Student: How does the starting nanobody sit on its target, a bacterial YgiT-type zinc finger protein?

Target: MEERRETRKRWVQRGQYAVEVQVEVVYPKDCPAEACLEPATVRWLDEVARRAEAGDLEYLRSAGRVFQAVVG

Starting design: QVQLVESGGGLVQTGGSLRLSCAASGRTSSINVMGWFRQAPGKEREFVSSINLRSGITFYANSVKGRFTISRDNAKNTVYLQMNSLKAEDTAVYYCAAPGPGPGLSGILFEYEYWGQGTQVTVSS

This is the structural model for those sequences.
Amino acid sequence: MEERRETRKRWVQRGQYAVEVQVEVVYPKDCPAEACLEPATVRWLDEVARRAEAGDLEYLRSAGRVFQAVVG
Amino acid sequence: QVQLVESGGGLVQTGGSLRLSCAASGRTSSINVMGWFRQAPGKEREFVSSINLRSGITFYANSVKGRFTISRDNAKNTVYLQMNSLKAEDTAVYYCAAPGPGPGLSGILFEYEYWGQGTQVTVSS
């Protein structure tokens, strides 16, 4: 029996960027009411946040939909 | 745990203006971002604009840049969307949204989990 998996939209906002990404969440059999992120997904989201802070637009566009902050 | 109530929608002619409001109530002290989304019939809900409630930094979808302005009144726990130069393509139900407490990296990562009931904006020629 496989754990239930679902794609959700999450937002990473750091530096001058907001990035909408799609992530897979998992509902464990022993606690099916609670969605969890797998460790690889957490590491990837952390990388997206670091790239947003660094202003790496090319990376961010590969990760998701990118919105740039409006200054002043 | 958080309630969002939109207001200010209506019928307006092309080129006209409307101002939407979203009042947040309940346990709002941890909400750092609020956003506006819209959904036309038969289409996916799309991002319109957001504001960081601490820094005031704003974001806009390209289709609304220069026409829409998001703003905040932190004392009232309210955000606004000033919509100018309205076009037929802006016709939609507009939703206010706020982050939930879901899993992820603190302060950087979130999912919009609280949603208002929506307010209809109709732009006619």

Tutor: Every structure and outcome here comes from computation, with no affinity measured. Numbering runs sequentially along each chain, without an antibody scheme.

The binder's CDR3 lies along a target strand, making backbone hydrogen bonds to R10, W11 and Q13 and a salt bridge to R8. Binder residues F37, F47, F110 and Y112 surround the target's W11. In CDR2, T58 and F59 meet a second patch that includes the target's Y17, A18 and F67 through V70. This design is the current lead as we begin.

Student: The binder's P103 hydrogen-bonds through its backbone to the target's R10, and Y112 rests against W11. How does the mutant with P103→V and Y112→N compare?

Tutor: It falls far short in predicted affinity, and no reliable pose emerges. Losing proline's rigidity or tyrosine's ring could be responsible, but the swaps come together.

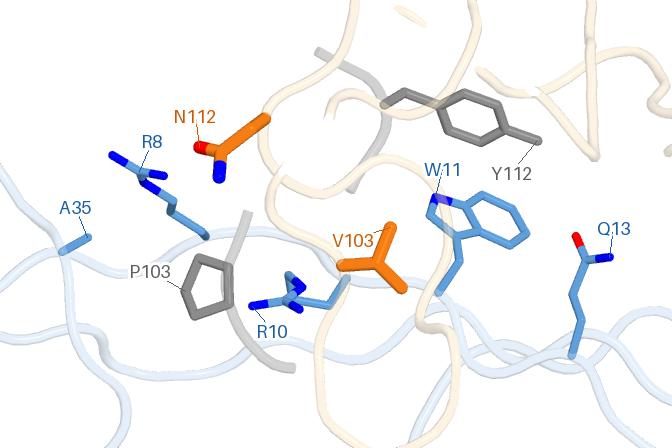
P103→V and Y112→N are overlaid on the earlier pose near target R8, R10, W11, Q13 and A35, with old side chains gray, new ones orange and target residues blue. Only one of the repeated predictions is pictured each time, with dashes for its possible hydrogen bonds; the text follows the consensus of the predictions, so the two can differ.

Student: L105 has no steady partner, while F110 pairs backbones with the target's W11 and packs against it. What should L105→F with F110→L do?

Tutor: They are expected to diminish binding greatly, and the binder's placement becomes uncertain. I suspect the lost ring beside W11, though L105→F may contribute.

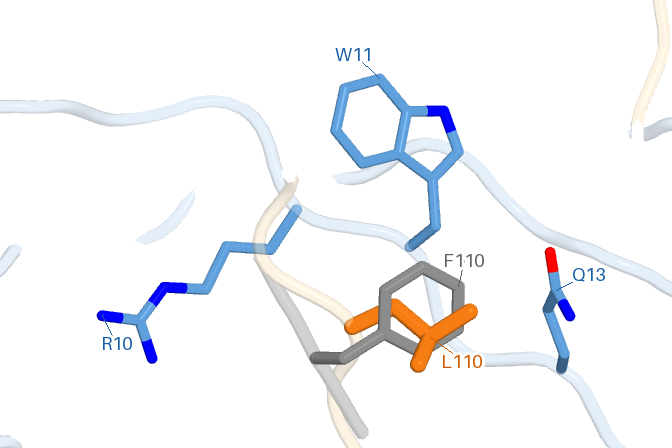
F110→L is shown with target R10, W11 and Q13.

Student: E111 forms the salt bridge to the target's R8 and touches R10. Is E111→W better, worse or a tie?

Tutor: Far worse, by prediction. Giving up the charge pair may hurt in this version of the loop, but without a trustworthy pose the cause stays open.

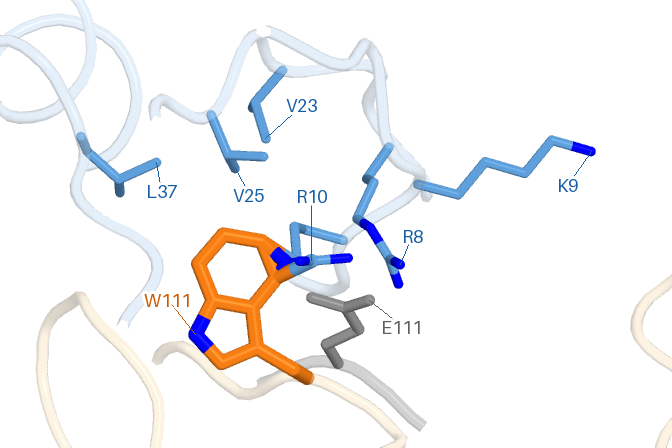
E111→W is shown with target R8, K9, R10, V23, V25 and L37.

Student: Back to L105, which has no lasting target contact. Might L105→I bind more poorly?

Tutor: No, predicted binding is similar, so the lead stays. Isoleucine finds no steady partner either, which probably explains the indifference, although the binder's L109 loses touch with the target's R10.

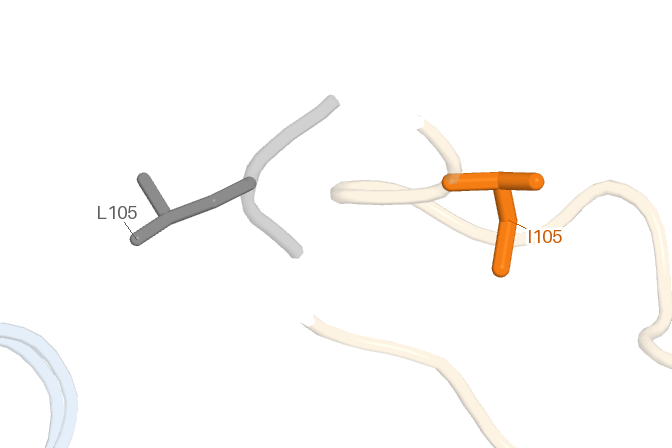
L105→I is shown with the old binder overlaid on the new pose and no target residue close enough to draw.

Student: T58 pairs backbones with the target's V70, and E111 still bridges to R8. Do T58→L and E111→Y make the binder stickier?

Tutor: No, it is predicted to be less sticky. Leucine keeps the V70 bond and tyrosine still touches R10, but the salt bridge goes, as does L109's contact with R10. The unreplaced charge pair is a plausible cause, though neither swap is isolated.

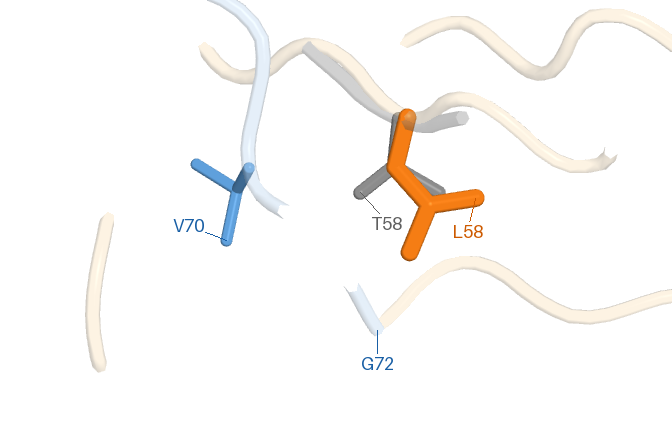
T58→L is shown with target V70 and G72.

Student: S106 has no regular contact, while I108 pairs backbones with the target's Q13 and leans on R14. What's the verdict on S106→D with I108→A?

Tutor: Favorable: stronger predicted binding, and this mutant becomes the current lead. Alanine keeps both contacts, aspartate gains no steady partner, and L109 slips off R10. The contacts don't explain the gain or tell us which swap earns it.

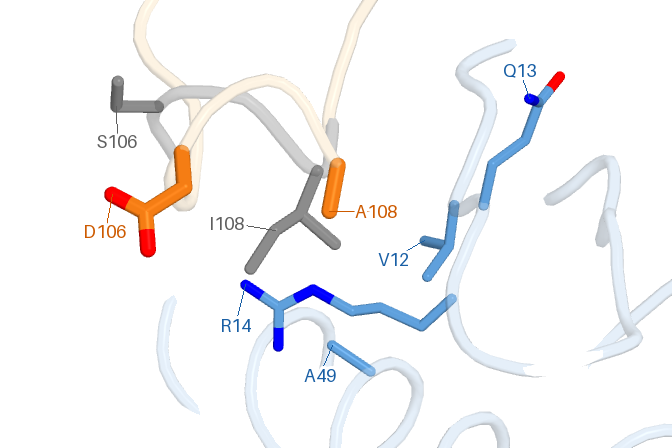
I108→A and S106→D are shown with target V12, Q13, R14 and A49.

Student: In this lead, L109 packs against L45 on the target's helix. How does L109→G compare?

Tutor: It outperforms the lead in the predictions and is carried forward. Glycine's backbone hydrogen-bonds to the target's R10, and the binder's P103 reaches A35, while A108 gives up its bond to Q13. Glycine's flexibility probably lets the loop settle differently around R10.

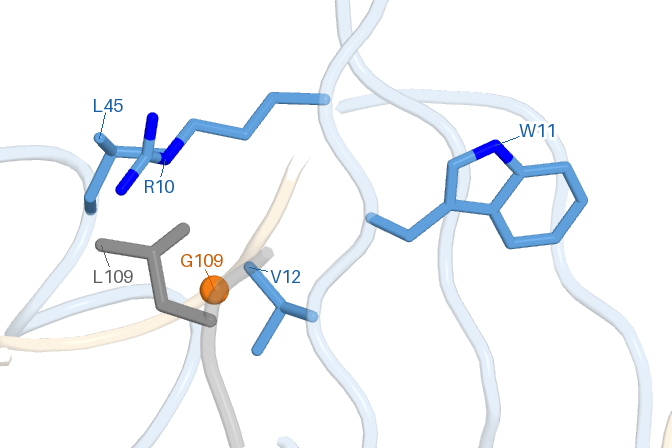
L109→G is shown with target R10, W11, V12 and L45.

Student: E111 now both packs against the target's R8 and pairs with its charge. What is the expected effect of E111→Q?

Tutor: It should diminish binding. Glutamine keeps the packing but cannot form the salt bridge. Since the two side chains are nearly the same shape, the charge seems to be what makes glutamate useful here.

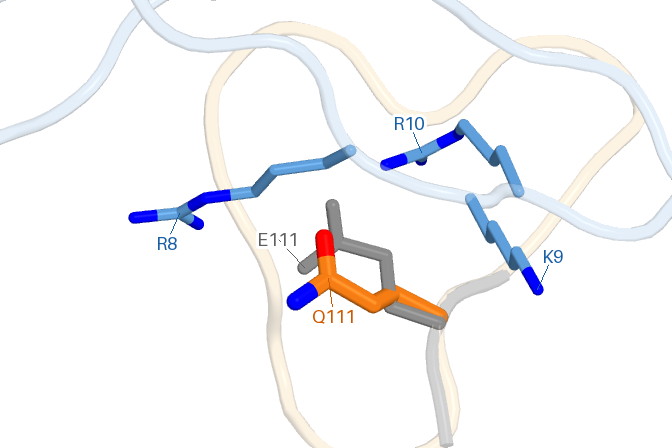
E111→Q is shown with target R8, K9 and R10.

Student: S50 in CDR2 only grazes the target's Q13. Better, worse or a tie for S50→E?

Tutor: A predicted tie, so it isn't kept. Glutamate and the binder's N52 both hydrogen-bond to Q13, and F59 gains the target's Q16, but F110 loses its packing on Q13. The new bonds may merely replace bonds to water.

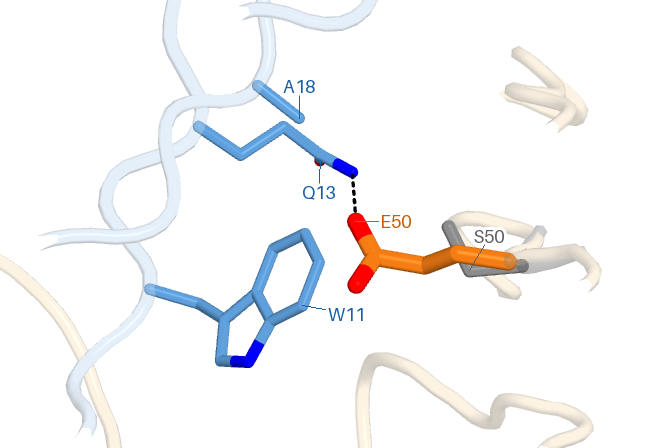
S50→E is shown with target W11, Q13 and A18.

Student: G109 has its backbone bond to the target's R10. Might G109→W bind more poorly?

Tutor: No, binding should be similar, and glycine stays. Tryptophan packs against the target's V12, L37, V42 and L45 and hydrogen-bonds to D46, while A108 regains Q13 and R14. But the R10 bond goes, along with P103's packing on A35 and E111's on R8. Apparently one loop arrangement is traded for another of similar worth.

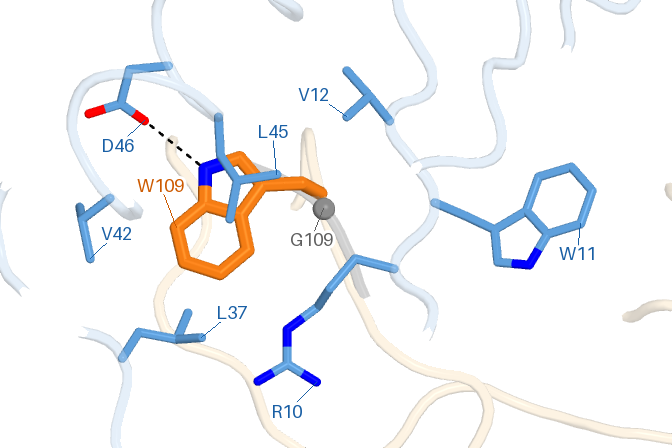
G109→W is shown with target R10, W11, V12, L37, V42, L45 and D46.

Student: F59 lies against the target's Y17, A18, F67, Q68 and A69. Does F59→N make the binder stickier?

Tutor: No, far less sticky in the predictions. Asparagine touches only A18 and A69, adding a hydrogen bond to the A69 backbone. That bond seems a poor substitute for a broad ring covering a largely nonpolar patch.

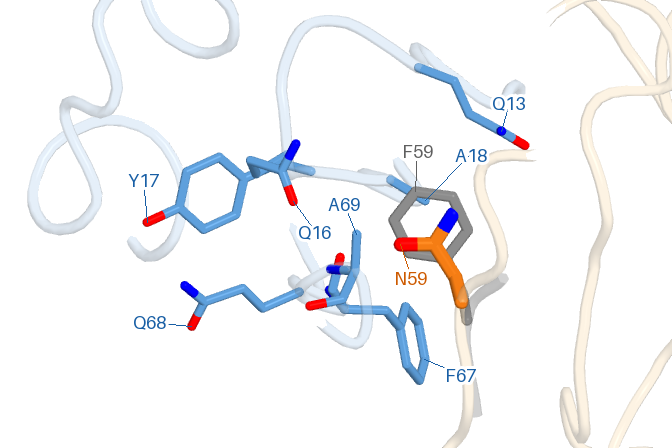
F59→N is shown with target Q13, Q16, Y17, A18, F67, Q68 and A69.

Student: Y112 packs against the target's W11. What's the verdict on Y112→L?

Tutor: Unfavorable: much weaker predicted binding. Leucine still touches W11, and the binder's S50, A61 and G107 even gain contacts with Q13, F67 and R14 respectively, so the contacts alone don't account for it. Perhaps tyrosine's flat ring fits W11 or supports the loop better, which would also fit the earlier mutant carrying Y112→N.

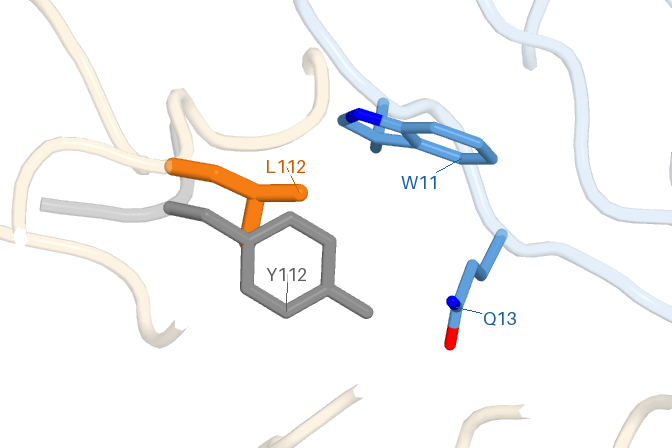
Y112→L is shown with target W11 and Q13.

Student: T58 and G109 make backbone bonds to the target's V70 and R10 respectively. How does T58→R with G109→A compare with the lead?

Tutor: It falls short in predicted affinity. Arginine preserves the V70 bond, while alanine trades the R10 bond for contact with L45. That trade may be costly, but arginine could also be responsible, as both mutants changing T58 fare worse.

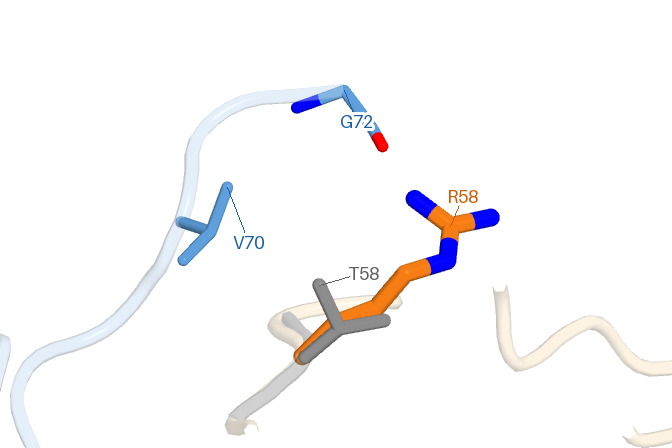
T58→R is shown with target V70 and G72.

Student: E111 still packs against the target's R8 and bridges to it. What is the expected effect of E111→W on the current lead?

Tutor: It is expected to enhance binding, and this mutant becomes the lead. Tryptophan spreads across the target's R8, K9, R10, V23, V25 and L37. The binder's E113 takes over the R8 salt bridge, E44 forms another with K9, and F59 reaches Q16.

The same swap fares far worse in the starting design, which lacks S106→D, I108→A and L109→G. Presumably the altered loop lets the ring reach this nonpolar surface while other glutamates supply the charge.

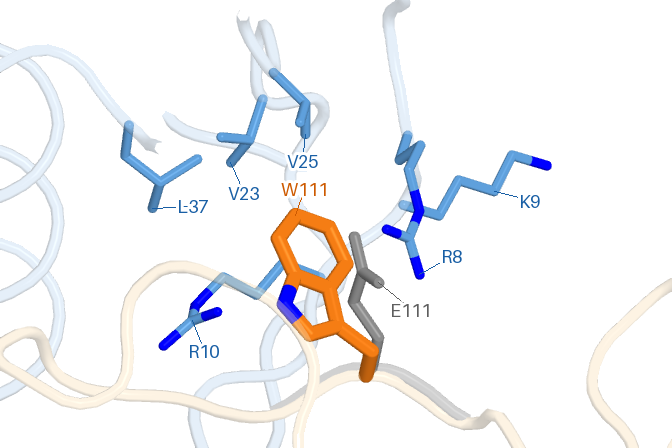
E111→W is shown with target R8, K9, R10, V23, V25 and L37.

Student: A108 now makes backbone bonds to the target's R10 and D46 and touches L45. F110 pairs backbones with W11 and packs against W11 and Q13. Better, worse or a tie for A108→W with F110→I?

Tutor: Far worse, by prediction, with no dependable pose. Tryptophan may crowd the loop against the helix, or isoleucine may cover W11 poorly. This pair cannot separate the two.

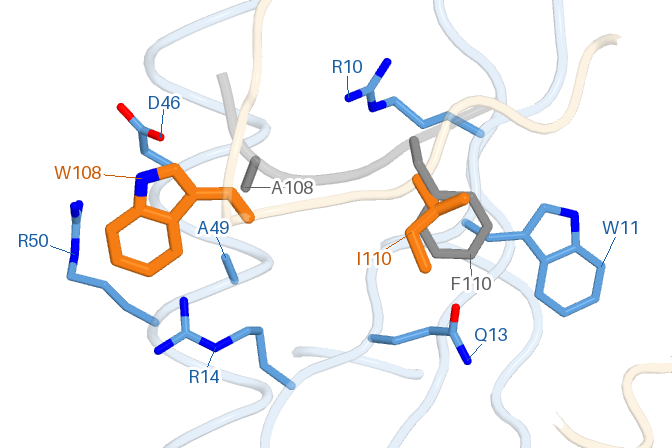
A108→W and F110→I are shown with target R10, W11, Q13, R14, D46, A49 and R50.

Student: With A108 against the target's R10 and helix, and F110 on W11 and Q13, might A108→L plus F110→Y bind more poorly?

Tutor: Yes, much poorer binding is expected. Tyrosine keeps the W11 contacts and hydrogen-bonds to Q13, but leucine merely touches D46. The binder's G104 and G107 lose their bonds to R10, with G107 turning to R14, and D106 leaves V42. Leucine's bulk may displace the loop, though tyrosine's hydroxyl could share the blame.

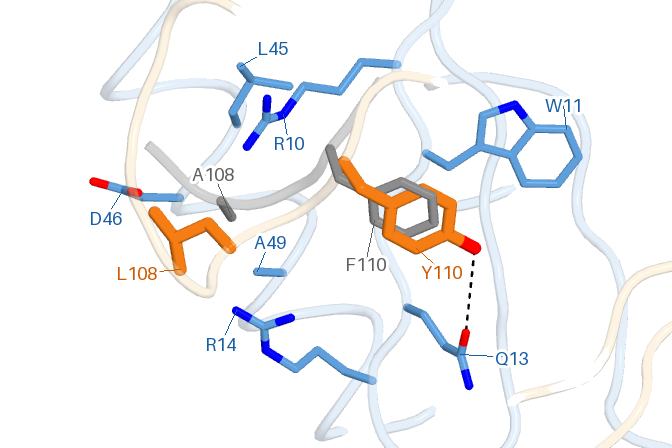
A108→L and F110→Y are shown with target R10, W11, Q13, R14, L45, D46 and A49.

Student: Starting from those same A108 and F110 contacts, do A108→Y and F110→M make the binder stickier?

Tutor: No, it is modelled as far less sticky. Tyrosine only brushes the target's V12, R14 and D46. Methionine keeps the backbone bond to W11 and touches Q13, but neither it nor the binder's F47 packs against W11. G104 also loses R10, and D106 loses V42. Both the loop's fit and the cover over W11 appear to suffer.

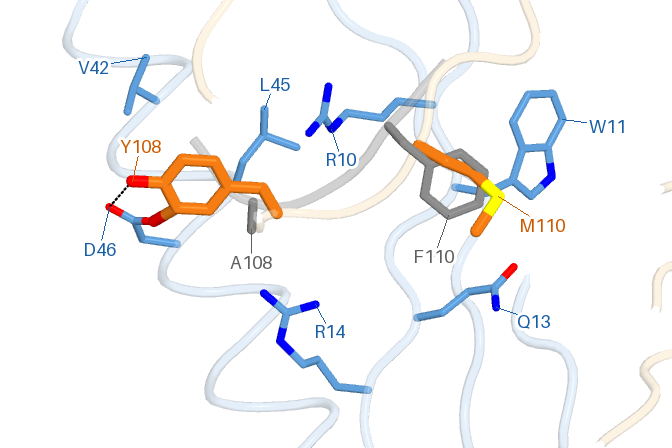
A108→Y and F110→M are shown with target R10, W11, Q13, R14, V42, L45 and D46.

Student: Which design comes out best overall?

Tutor: The one carrying S106→D, I108→A, L109→G and E111→W. It is predicted to bind far better than the start, with a confidently modelled interface.

Final design: QVQLVESGGGLVQTGGSLRLSCAASGRTSSINVMGWFRQAPGKEREFVSSINLRSGITFYANSVKGRFTISRDNAKNTVYLQMNSLKAEDTAVYYCAAPGPGPGLDGAGFWYEYWGQGTQVTVSS

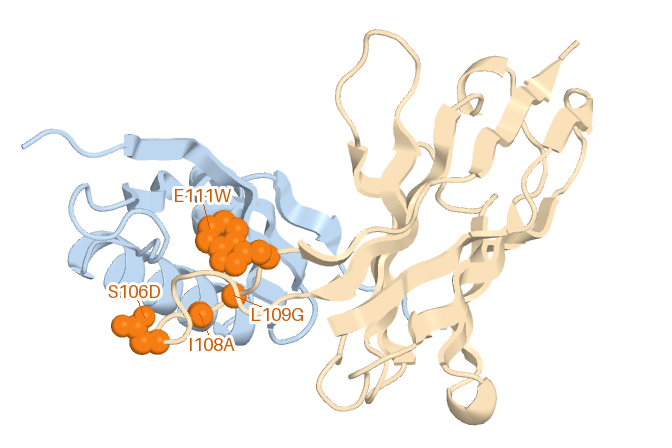
The final complex shows the target in pale blue, the binder in pale orange and the side chains that differ from the start as orange spheres.

Student: What does this target want from a binder?

Tutor: The predictions favor aromatic rings around the target's W11, from binder positions 37, 47, 110 and 112, and phenylalanine at 59 over the patch around Y17 and F67. They favor a CDR3 whose backbone can gather around R10, as it does through P103, G104, G107, A108 and G109. With that loop, tryptophan at 111 suits the surface by the target's V23, V25 and L37, while binder glutamates at 113 and 44 pair with R8 and K9.

They argue against removing the ring at 59 or 112, or dropping the charge at 111 with nothing in return. Enlarging 108 while replacing F110 is consistently disfavored, although those effects remain entangled. Extra contacts at 50 or 109 bring no predicted gain, and a swap's worth can depend on the loop around it.